Substitutions in a minibinder against Symbiodinium NSFL1 cofactor p47

The binder covers a patch of strands and neighboring loops on NSFL1 cofactor p47 from Symbiodinium. The strands display lysine and arginine side chains, while the loops offer exposed backbone and an aromatic ring. The binder is a helical chain of 69 residues.

Target, possibly one domain of the full protein: MVRFLYAGFPALFLAEVARCTDSVAFARAVDATKPKTKIQIRFHDGTRKAQEFNEDHTVGDLRAFCAQCVGGQAMTIMGGFPPKPIADDQLTLKDAGLLNAAVTVKPA

Starting binder, the first lead: SIEKEMKEKAKGFVAMIDDEEDFEDSKEDIKEIFEIMLKNNGVDGEELIEKVIKEMRKMVREKERRRRS

Modelled complex:
């Protein structure tokens, strides 16, 4: 413990904590008083994450979360069944048909 | 019907699952999603969830066998 603190960098900076949780990537934090949904996200490396959103969050909010998970790399989000690229960031997750859904994130 | 909707979502989840180990790792998250769907429709459907989970497991096993054979 002491050597992490004394080495002059927090052990928790950038590399260890995959901060694909909580409100860090969102323009608006998840509001527990509003209807919630859960989206399963599969990344190119096979990693899966299930992340909660509100139903009135937008595709842009989903894209921002995914972008944080891939470290800002260019990506395409494939949603729906059959999967299609999702493009309109202004749609709510409800209007985009992504409530309780699975999406795939691919390199752009 | 809600059962039909759950089965459609199940097909989408299976499309993203590679093998049975993959399914078991994601199973609890999928159950939670189904629970949200049932709660939103006012249905108490623990048995329905387990039925759909069993069907998903069969679909994953069949998908895995086709790939390996």
């Amino acid at each position: 413990m002491v050597r992490f603190l004394y080495a002059g960098f927090p052990a928790l900076f950038l590399a260890e904590v995959a901060r694909c949780t909580d409100s860090v990537a969102f323009a608006r934090a998840v509001d527990a008083t509003k209807p919630k949904t859960k989206i399963q996200i599969r990344f190119h490396d096979g990693t899966r994450k299930a992340q909660e959103f509100n139903e009135d969050h937008t595709v842009g909010d989903l894209r921002a979360f995914c972008a944080q998970c891939v470290g800002g790399q260019a990506m395409t989000i494939m949603g729906g069944f059959p999967p299609k690229p999702i493009a309109d960031d202004q749609l709510t997750l409800k209007d985009a048909g992504l409530l309780n859904a699975a999406v795939t994130v691919k390199p752009a | 019907s809600i059962e039909k909707e759950m089965k459609e979502k199940a097909k989408g989840f299976v499309a993203m699952i590679d093998d049975e180990e993959d399914f078991e790792d994601s199973k609890e998250d999928i159950k939670e999603i189904f629970e949200i769907m049932l709660k939103n429709n006012g249905v108490d459907g623990e048995e329905l969830i387990e039925k759909v989970i069993k069907e998903m497991r069969k679909m994953v096993r069949e998908k895995e066998r086709r790939r390996r054979s």

All structures and effects on binding here are computed by structure prediction, and none is measured. Each substitution is made in the binder, and each mutant is compared with the current lead.

Mutant 1. F13G and S26T alter helices 1 and 2. Phe13 rests against target Ala102, and Ser26 only grazes target Gln40 and Arg48. Put simply, the pair is predicted to make this binder stick less tightly, and it is dropped. No reliable bound arrangement emerges. Glycine removes a packing surface and tends to loosen a helix, while threonine adds a branch near the target, so either could be responsible.

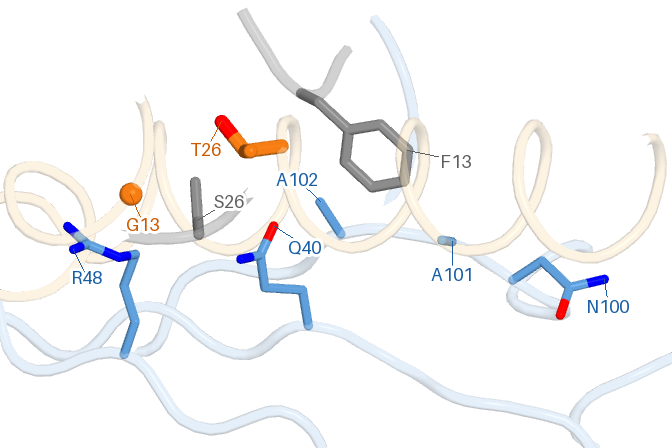
F13G and S26T laid onto the earlier design's pose near Gln40, Arg48 and Ala102, with old side chains gray, new ones orange and target residues blue. Only one of the repeated predictions is pictured each time, with dashes for its possible hydrogen bonds; the text goes by what most predictions agree on, which may be fewer bonds.

Mutant 2. I36V and K39E both lie in helix 2. Ile36 brushes target Lys36, Lys38 and Asn100, and Lys39 has no lasting partner. In a word, the prediction is better, and this becomes the current lead. Val36 packs against target Thr37, while Glu39 makes no steady contact. Elsewhere, binder Ser26 and Asp29 gain hydrogen bonds to Arg48 and Gln40, respectively. Binder Ala15 replaces Lys11 against target Phe81, and Asp18 loses its salt bridge to target Arg42. A smaller side chain may let the helix settle, and the charge reversal may suit the nearby lysines, but the two effects cannot be separated.

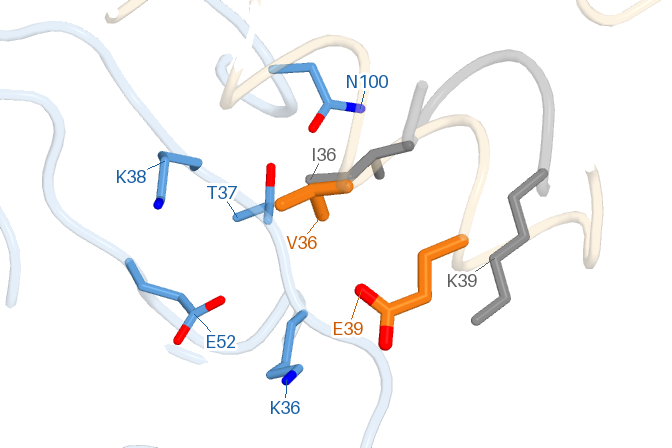
I36V and K39E with target Lys36, Thr37, Lys38, Glu52 and Asn100.

Mutant 3. D22E and D29A change acidic residues in helix 2. Asp22 forms salt bridges with target Arg42 and Arg48, and Asp29 hydrogen-bonds to target Gln40 while packing against it and Ala50. Computed scoring places the pair far below the current lead, which stays. The binder's placement becomes uncertain. Glutamate may overreach the arginines, or alanine may leave too little side chain against the strands.

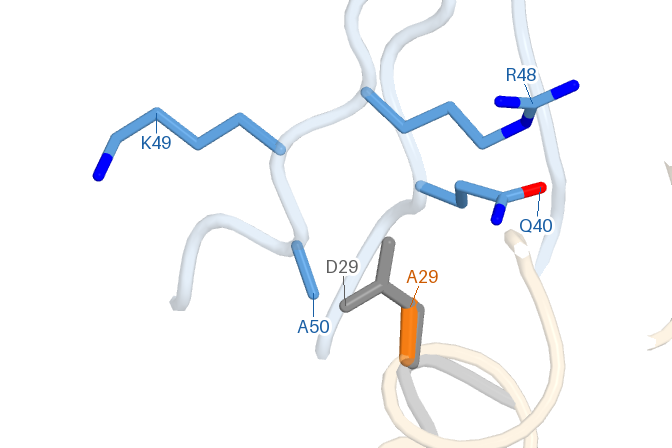
D29A laid onto the earlier design's pose, with target Gln40, Arg48, Lys49 and Ala50.

Mutant 4. K9M is paired with S26E. Lys9, in helix 1, hydrogen-bonds to the backbone of target Leu99 and lies against Asn100, and Ser26 hydrogen-bonds to Arg48. Predicted affinity goes down sharply, so neither is kept. The model finds no convincing complex. Methionine cannot replace lysine's hydrogen bond, and glutamate may be too long for position 26 despite its complementary charge.

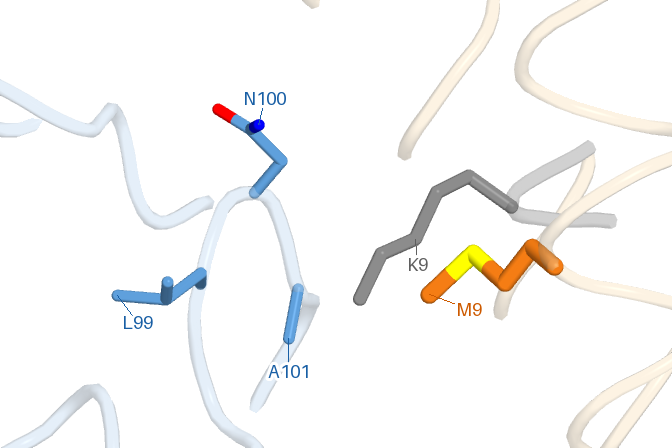
K9M with target Leu99, Asn100 and Ala101.

Mutant 5. S26Y alone puts an aromatic ring in place of the serine that bonds to target Arg48. Benchmarked against the current lead, it ranks far lower for predicted binding and is discarded. No dependable docking remains. Threonine and glutamate also appear in poorer mutants, so I infer that this position has room only for something small.

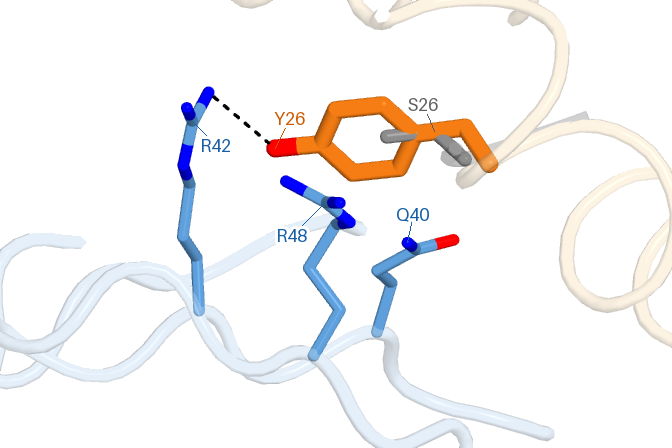
S26Y with target Gln40, Arg42 and Arg48.

Mutant 6. D29Y replaces the helix 2 aspartate that bonds to target Gln40 and rests on Ala50. On the matter of this substitution, modelled binding suffers badly, and Asp29 stays. The binder has no well-defined position on the target. The large, rigid ring probably cannot fit between the helix and the strands.

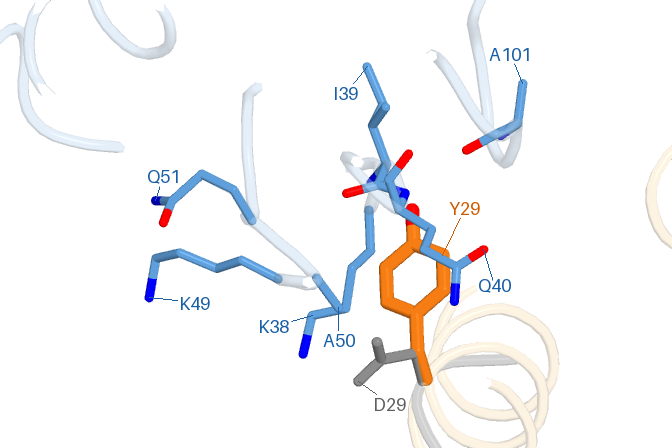
D29Y laid onto the earlier design's pose, with target residues including Lys38, Gln40 and Ala50.

Mutant 7. V36E and N40W sit a turn apart in helix 2. Val36 packs against target Thr37, and Asn40 hydrogen-bonds to the backbone of target Lys36. Put simply, the binder is expected to stick much less tightly, and the pair is set aside. The predicted complex is unreliable. Charge at a packing position, or a bulky ring in place of a compact amide, could explain the loss.

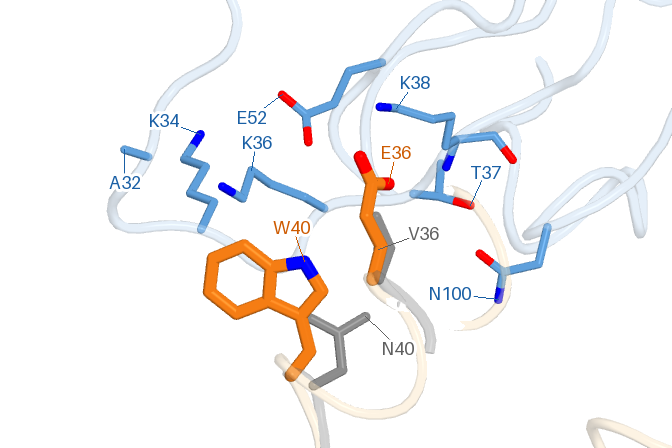
V36E and N40W laid onto the earlier design's pose, with target residues including Lys36, Thr37 and Lys38.

Mutant 8. K9N shortens the helix 1 side chain that reaches the backbone of target Leu99 and touches Asn100. My one-word summary of the prediction is better, and this is now the current lead. Asn9 hydrogen-bonds to the backbone of Asn100 instead. Binder Phe13 and Met16 take over from Ala15 against Phe81, although Met16 loses its backbone bond to Arg42 and Ile33 leaves Gln40. A short amide may hold the loop with less flexibility than lysine, and it removes a positive charge facing a basic target.

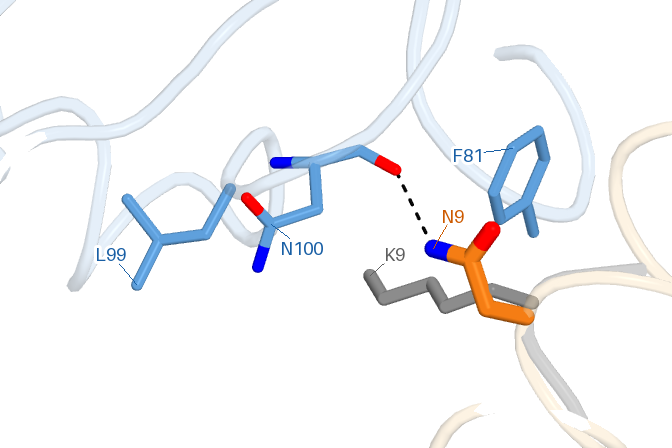
K9N with target Phe81, Leu99 and Asn100.

Mutant 9. D18E lengthens an acidic residue in the loop after helix 1, where Asp18 now has no steady target partner. Scoring of the modelled complex puts it above the current lead, so it is carried forward. Glu18 also makes no lasting contact. Binder Phe13 gains packing against Gln40, and Met16 leaves Phe81. The effect may be indirect, as the contacts do not clearly explain it.

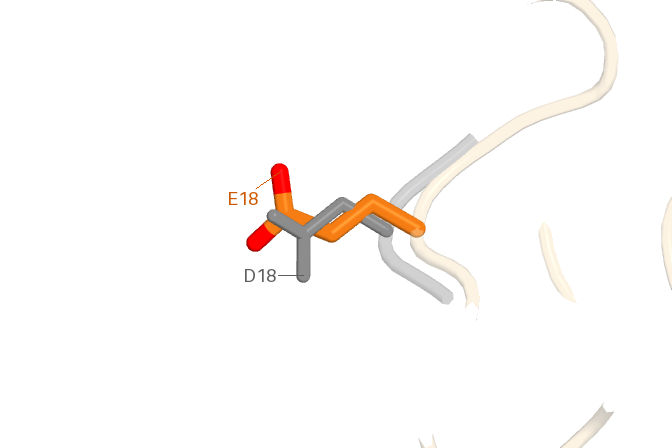
D18E, with no target residue close enough to be drawn.

Mutant 10. E5N removes a charge from helix 1, at a residue that does not steadily touch the target. Predicted affinity falls, and Glu5 is retained. Asn5 finds no partner either, so contacts give no explanation. Asparagine's lower helix preference or the lost negative charge might matter.

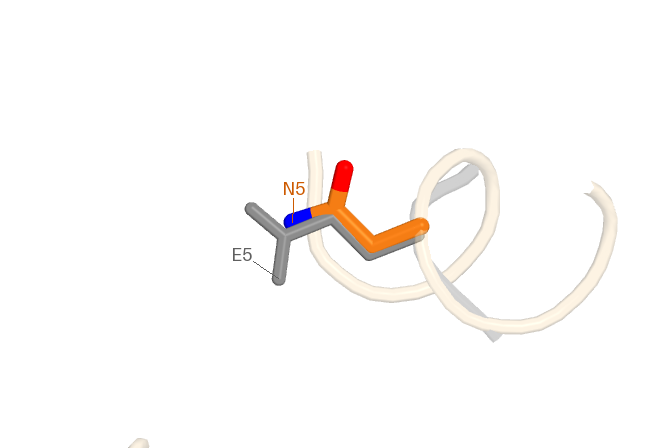
E5N, with no target residue near enough to be shown.

Mutant 11. N9L swaps the amide that bonds to the backbone of target Asn100 for a hydrocarbon of similar size. Set against the current lead, it ranks lower for computed binding and is not kept. Leu9 packs against Asn100 without the hydrogen bond. Packing is also lost between binder Phe13 and Gln40, Asp25 and Arg48, and Glu32 and Lys38. With the lysine, methionine and asparagine results, this suggests that position 9 needs a hydrogen bond donor for the loop backbone.

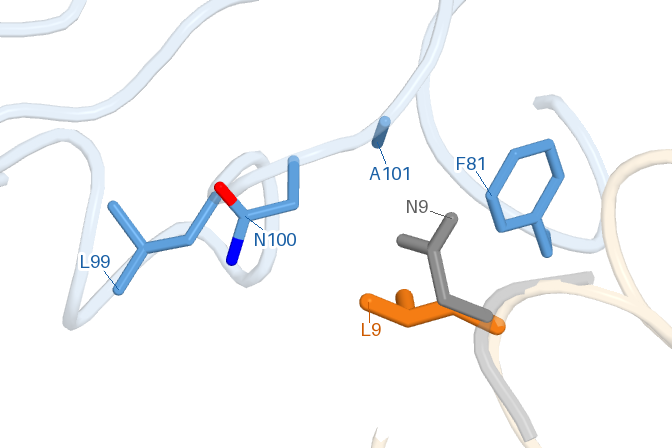
N9L with target Phe81, Leu99, Asn100 and Ala101.

Mutant 12. G12M and I33W add bulk to helices 1 and 2. Gly12 just skims target Phe81, and Ile33 packs against target Lys38 and Asn100. Modelled binding suffers heavily, and the current lead stands. No trustworthy bound structure results. Either larger side chain could hold the helices away from the target.

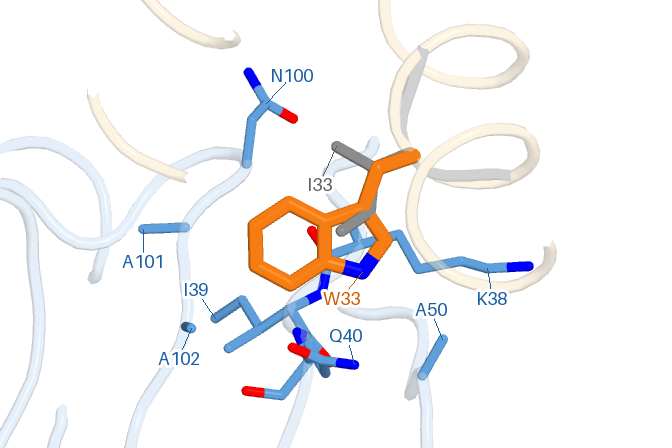
I33W laid onto the earlier design's pose, with target residues including Lys38, Gln40 and Asn100.

Mutant 13. I33V trims one carbon from the same isoleucine between target Lys38 and Asn100. Put simply, this is predicted to make the binder stick far less tightly, so Ile33 stays. Even this small change leaves the docking unresolved. Together with the tryptophan mutant, it suggests a closely fitted site, although only valine is tested alone.

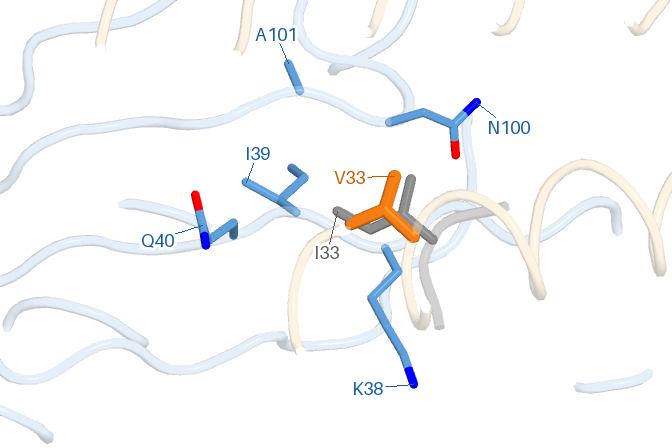
I33V with target Lys38, Ile39, Gln40, Asn100 and Ala101.

Mutant 14. D25E and R61K both preserve charge. Asp25, in helix 2, packs against target Arg48 and forms a salt bridge with it, while Arg61, in helix 3, has no steady target contact. In a word, the prediction is neutral, and the current lead is unchanged. Glu25 keeps both interactions, and Lys61 remains uninvolved. The flexible arginine probably accommodates either acid.

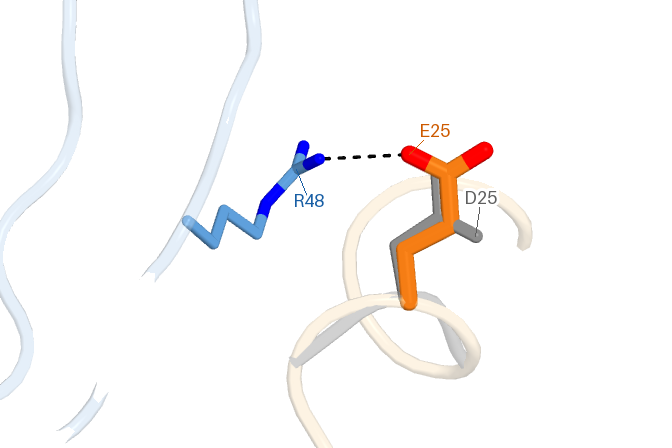
D25E with target Arg48.

Mutant 15. F13H comes with N41E. Phe13, in helix 1, now packs against target Gln40, Phe81, Ala101 and Ala102, and Asn41, in helix 2, has no stable partner. Computed scoring places the pair above the current lead, which it replaces. His13 keeps the packing against Phe81 and Ala101 and adds a hydrogen bond to the Asn100 backbone. Binder Met16 shifts from Arg42 to Phe81, and Glu41 makes no steady contact. A ring that both packs and hydrogen-bonds plausibly suits this loop, but the added negative charge could also contribute.

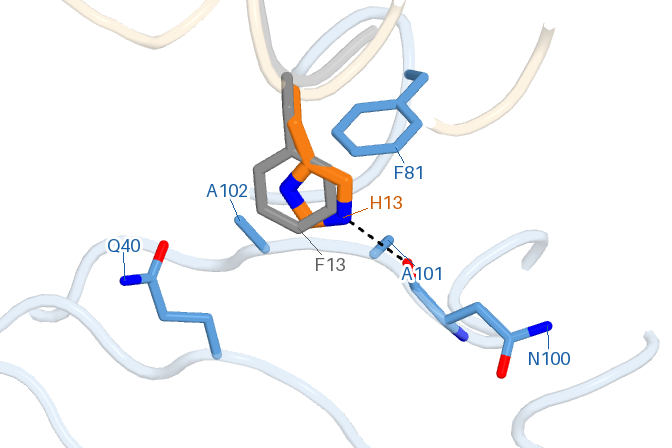
F13H with target Gln40, Phe81, Asn100, Ala101 and Ala102.

Mutant 16. D29L puts a nonpolar side chain in place of the aspartate that bonds to target Gln40 and packs against it and Ala50. Predicted affinity stays about the same, and Asp29 is kept. Leu29 lacks the hydrogen bond but packs against target Gln40, Arg48, Lys49 and Ala50, and binder Asp22 gains a backbone hydrogen bond with Arg48. Broader packing may offset the lost bond. Given the alanine and tyrosine mutants, size seems to matter more here than charge.

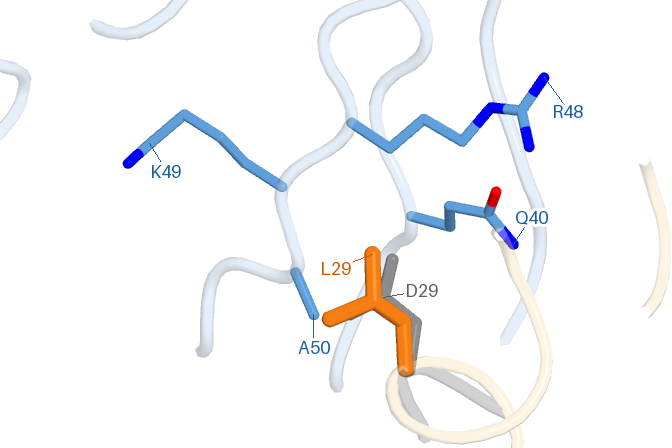
D29L with target Gln40, Arg48, Lys49 and Ala50.

The best design overall is mutant 15, which carries K9N, F13H, D18E, I36V, K39E and N41E. Its predicted binding is far better than that of the start, and its interface is modelled with confidence.

Final binder: SIEKEMKENAKGHVAMIEDEEDFEDSKEDIKEIFEVMLENEGVDGEELIEKVIKEMRKMVREKERRRRS

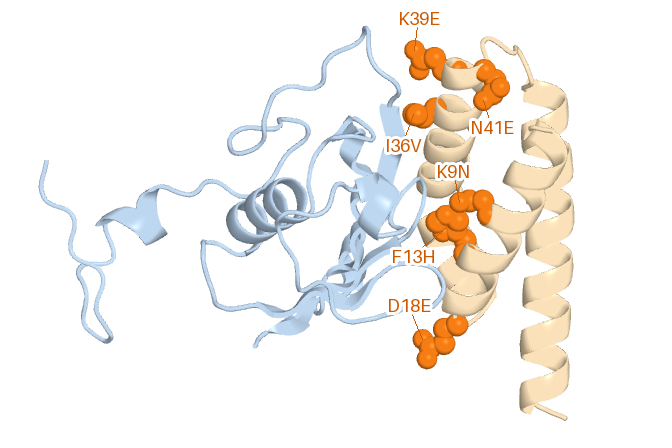
The whole final complex, with the target pale blue, the binder pale orange and side chains that differ from the start as orange spheres.

At the target's loops, the predictions favor a helix 1 that combines hydrogen bonding with packing. Binder Asn9 and His13 bond to the backbone of target Asn100, His13 rests against Phe81 and Ala101, and Met16 covers Phe81 and Ala102. Position 9 does best with a short polar side chain.

Along the strands, they favor acids facing the basic residues: binder Asp22 with target Arg42 and Arg48, Glu32 with Lys38, and Glu39 with Lys36, although Glu39 also lies near the like charge of target Glu52. Between these, the fit appears tight. Position 26 prefers a small serine, which bonds to Gln40, Arg42 and Arg48. Position 29 takes a medium side chain, aspartate or leucine, and position 33 prefers isoleucine against Lys38 and Asn100. Binder Val36, Met37 and Asn40 complete the contact, with Val36 on target Lys36 through Lys38, Met37 on Asn100, and Asn40 bonded to the Lys36 backbone.

The predictions argue against large aromatic rings at 26 or 29, a smaller side chain at 33 and a nonpolar one at 9. Enlarging positions 12, 22, 33 or 40, charging 36, or placing glycine at 13 also looks risky, though each of those is tested only in a pair.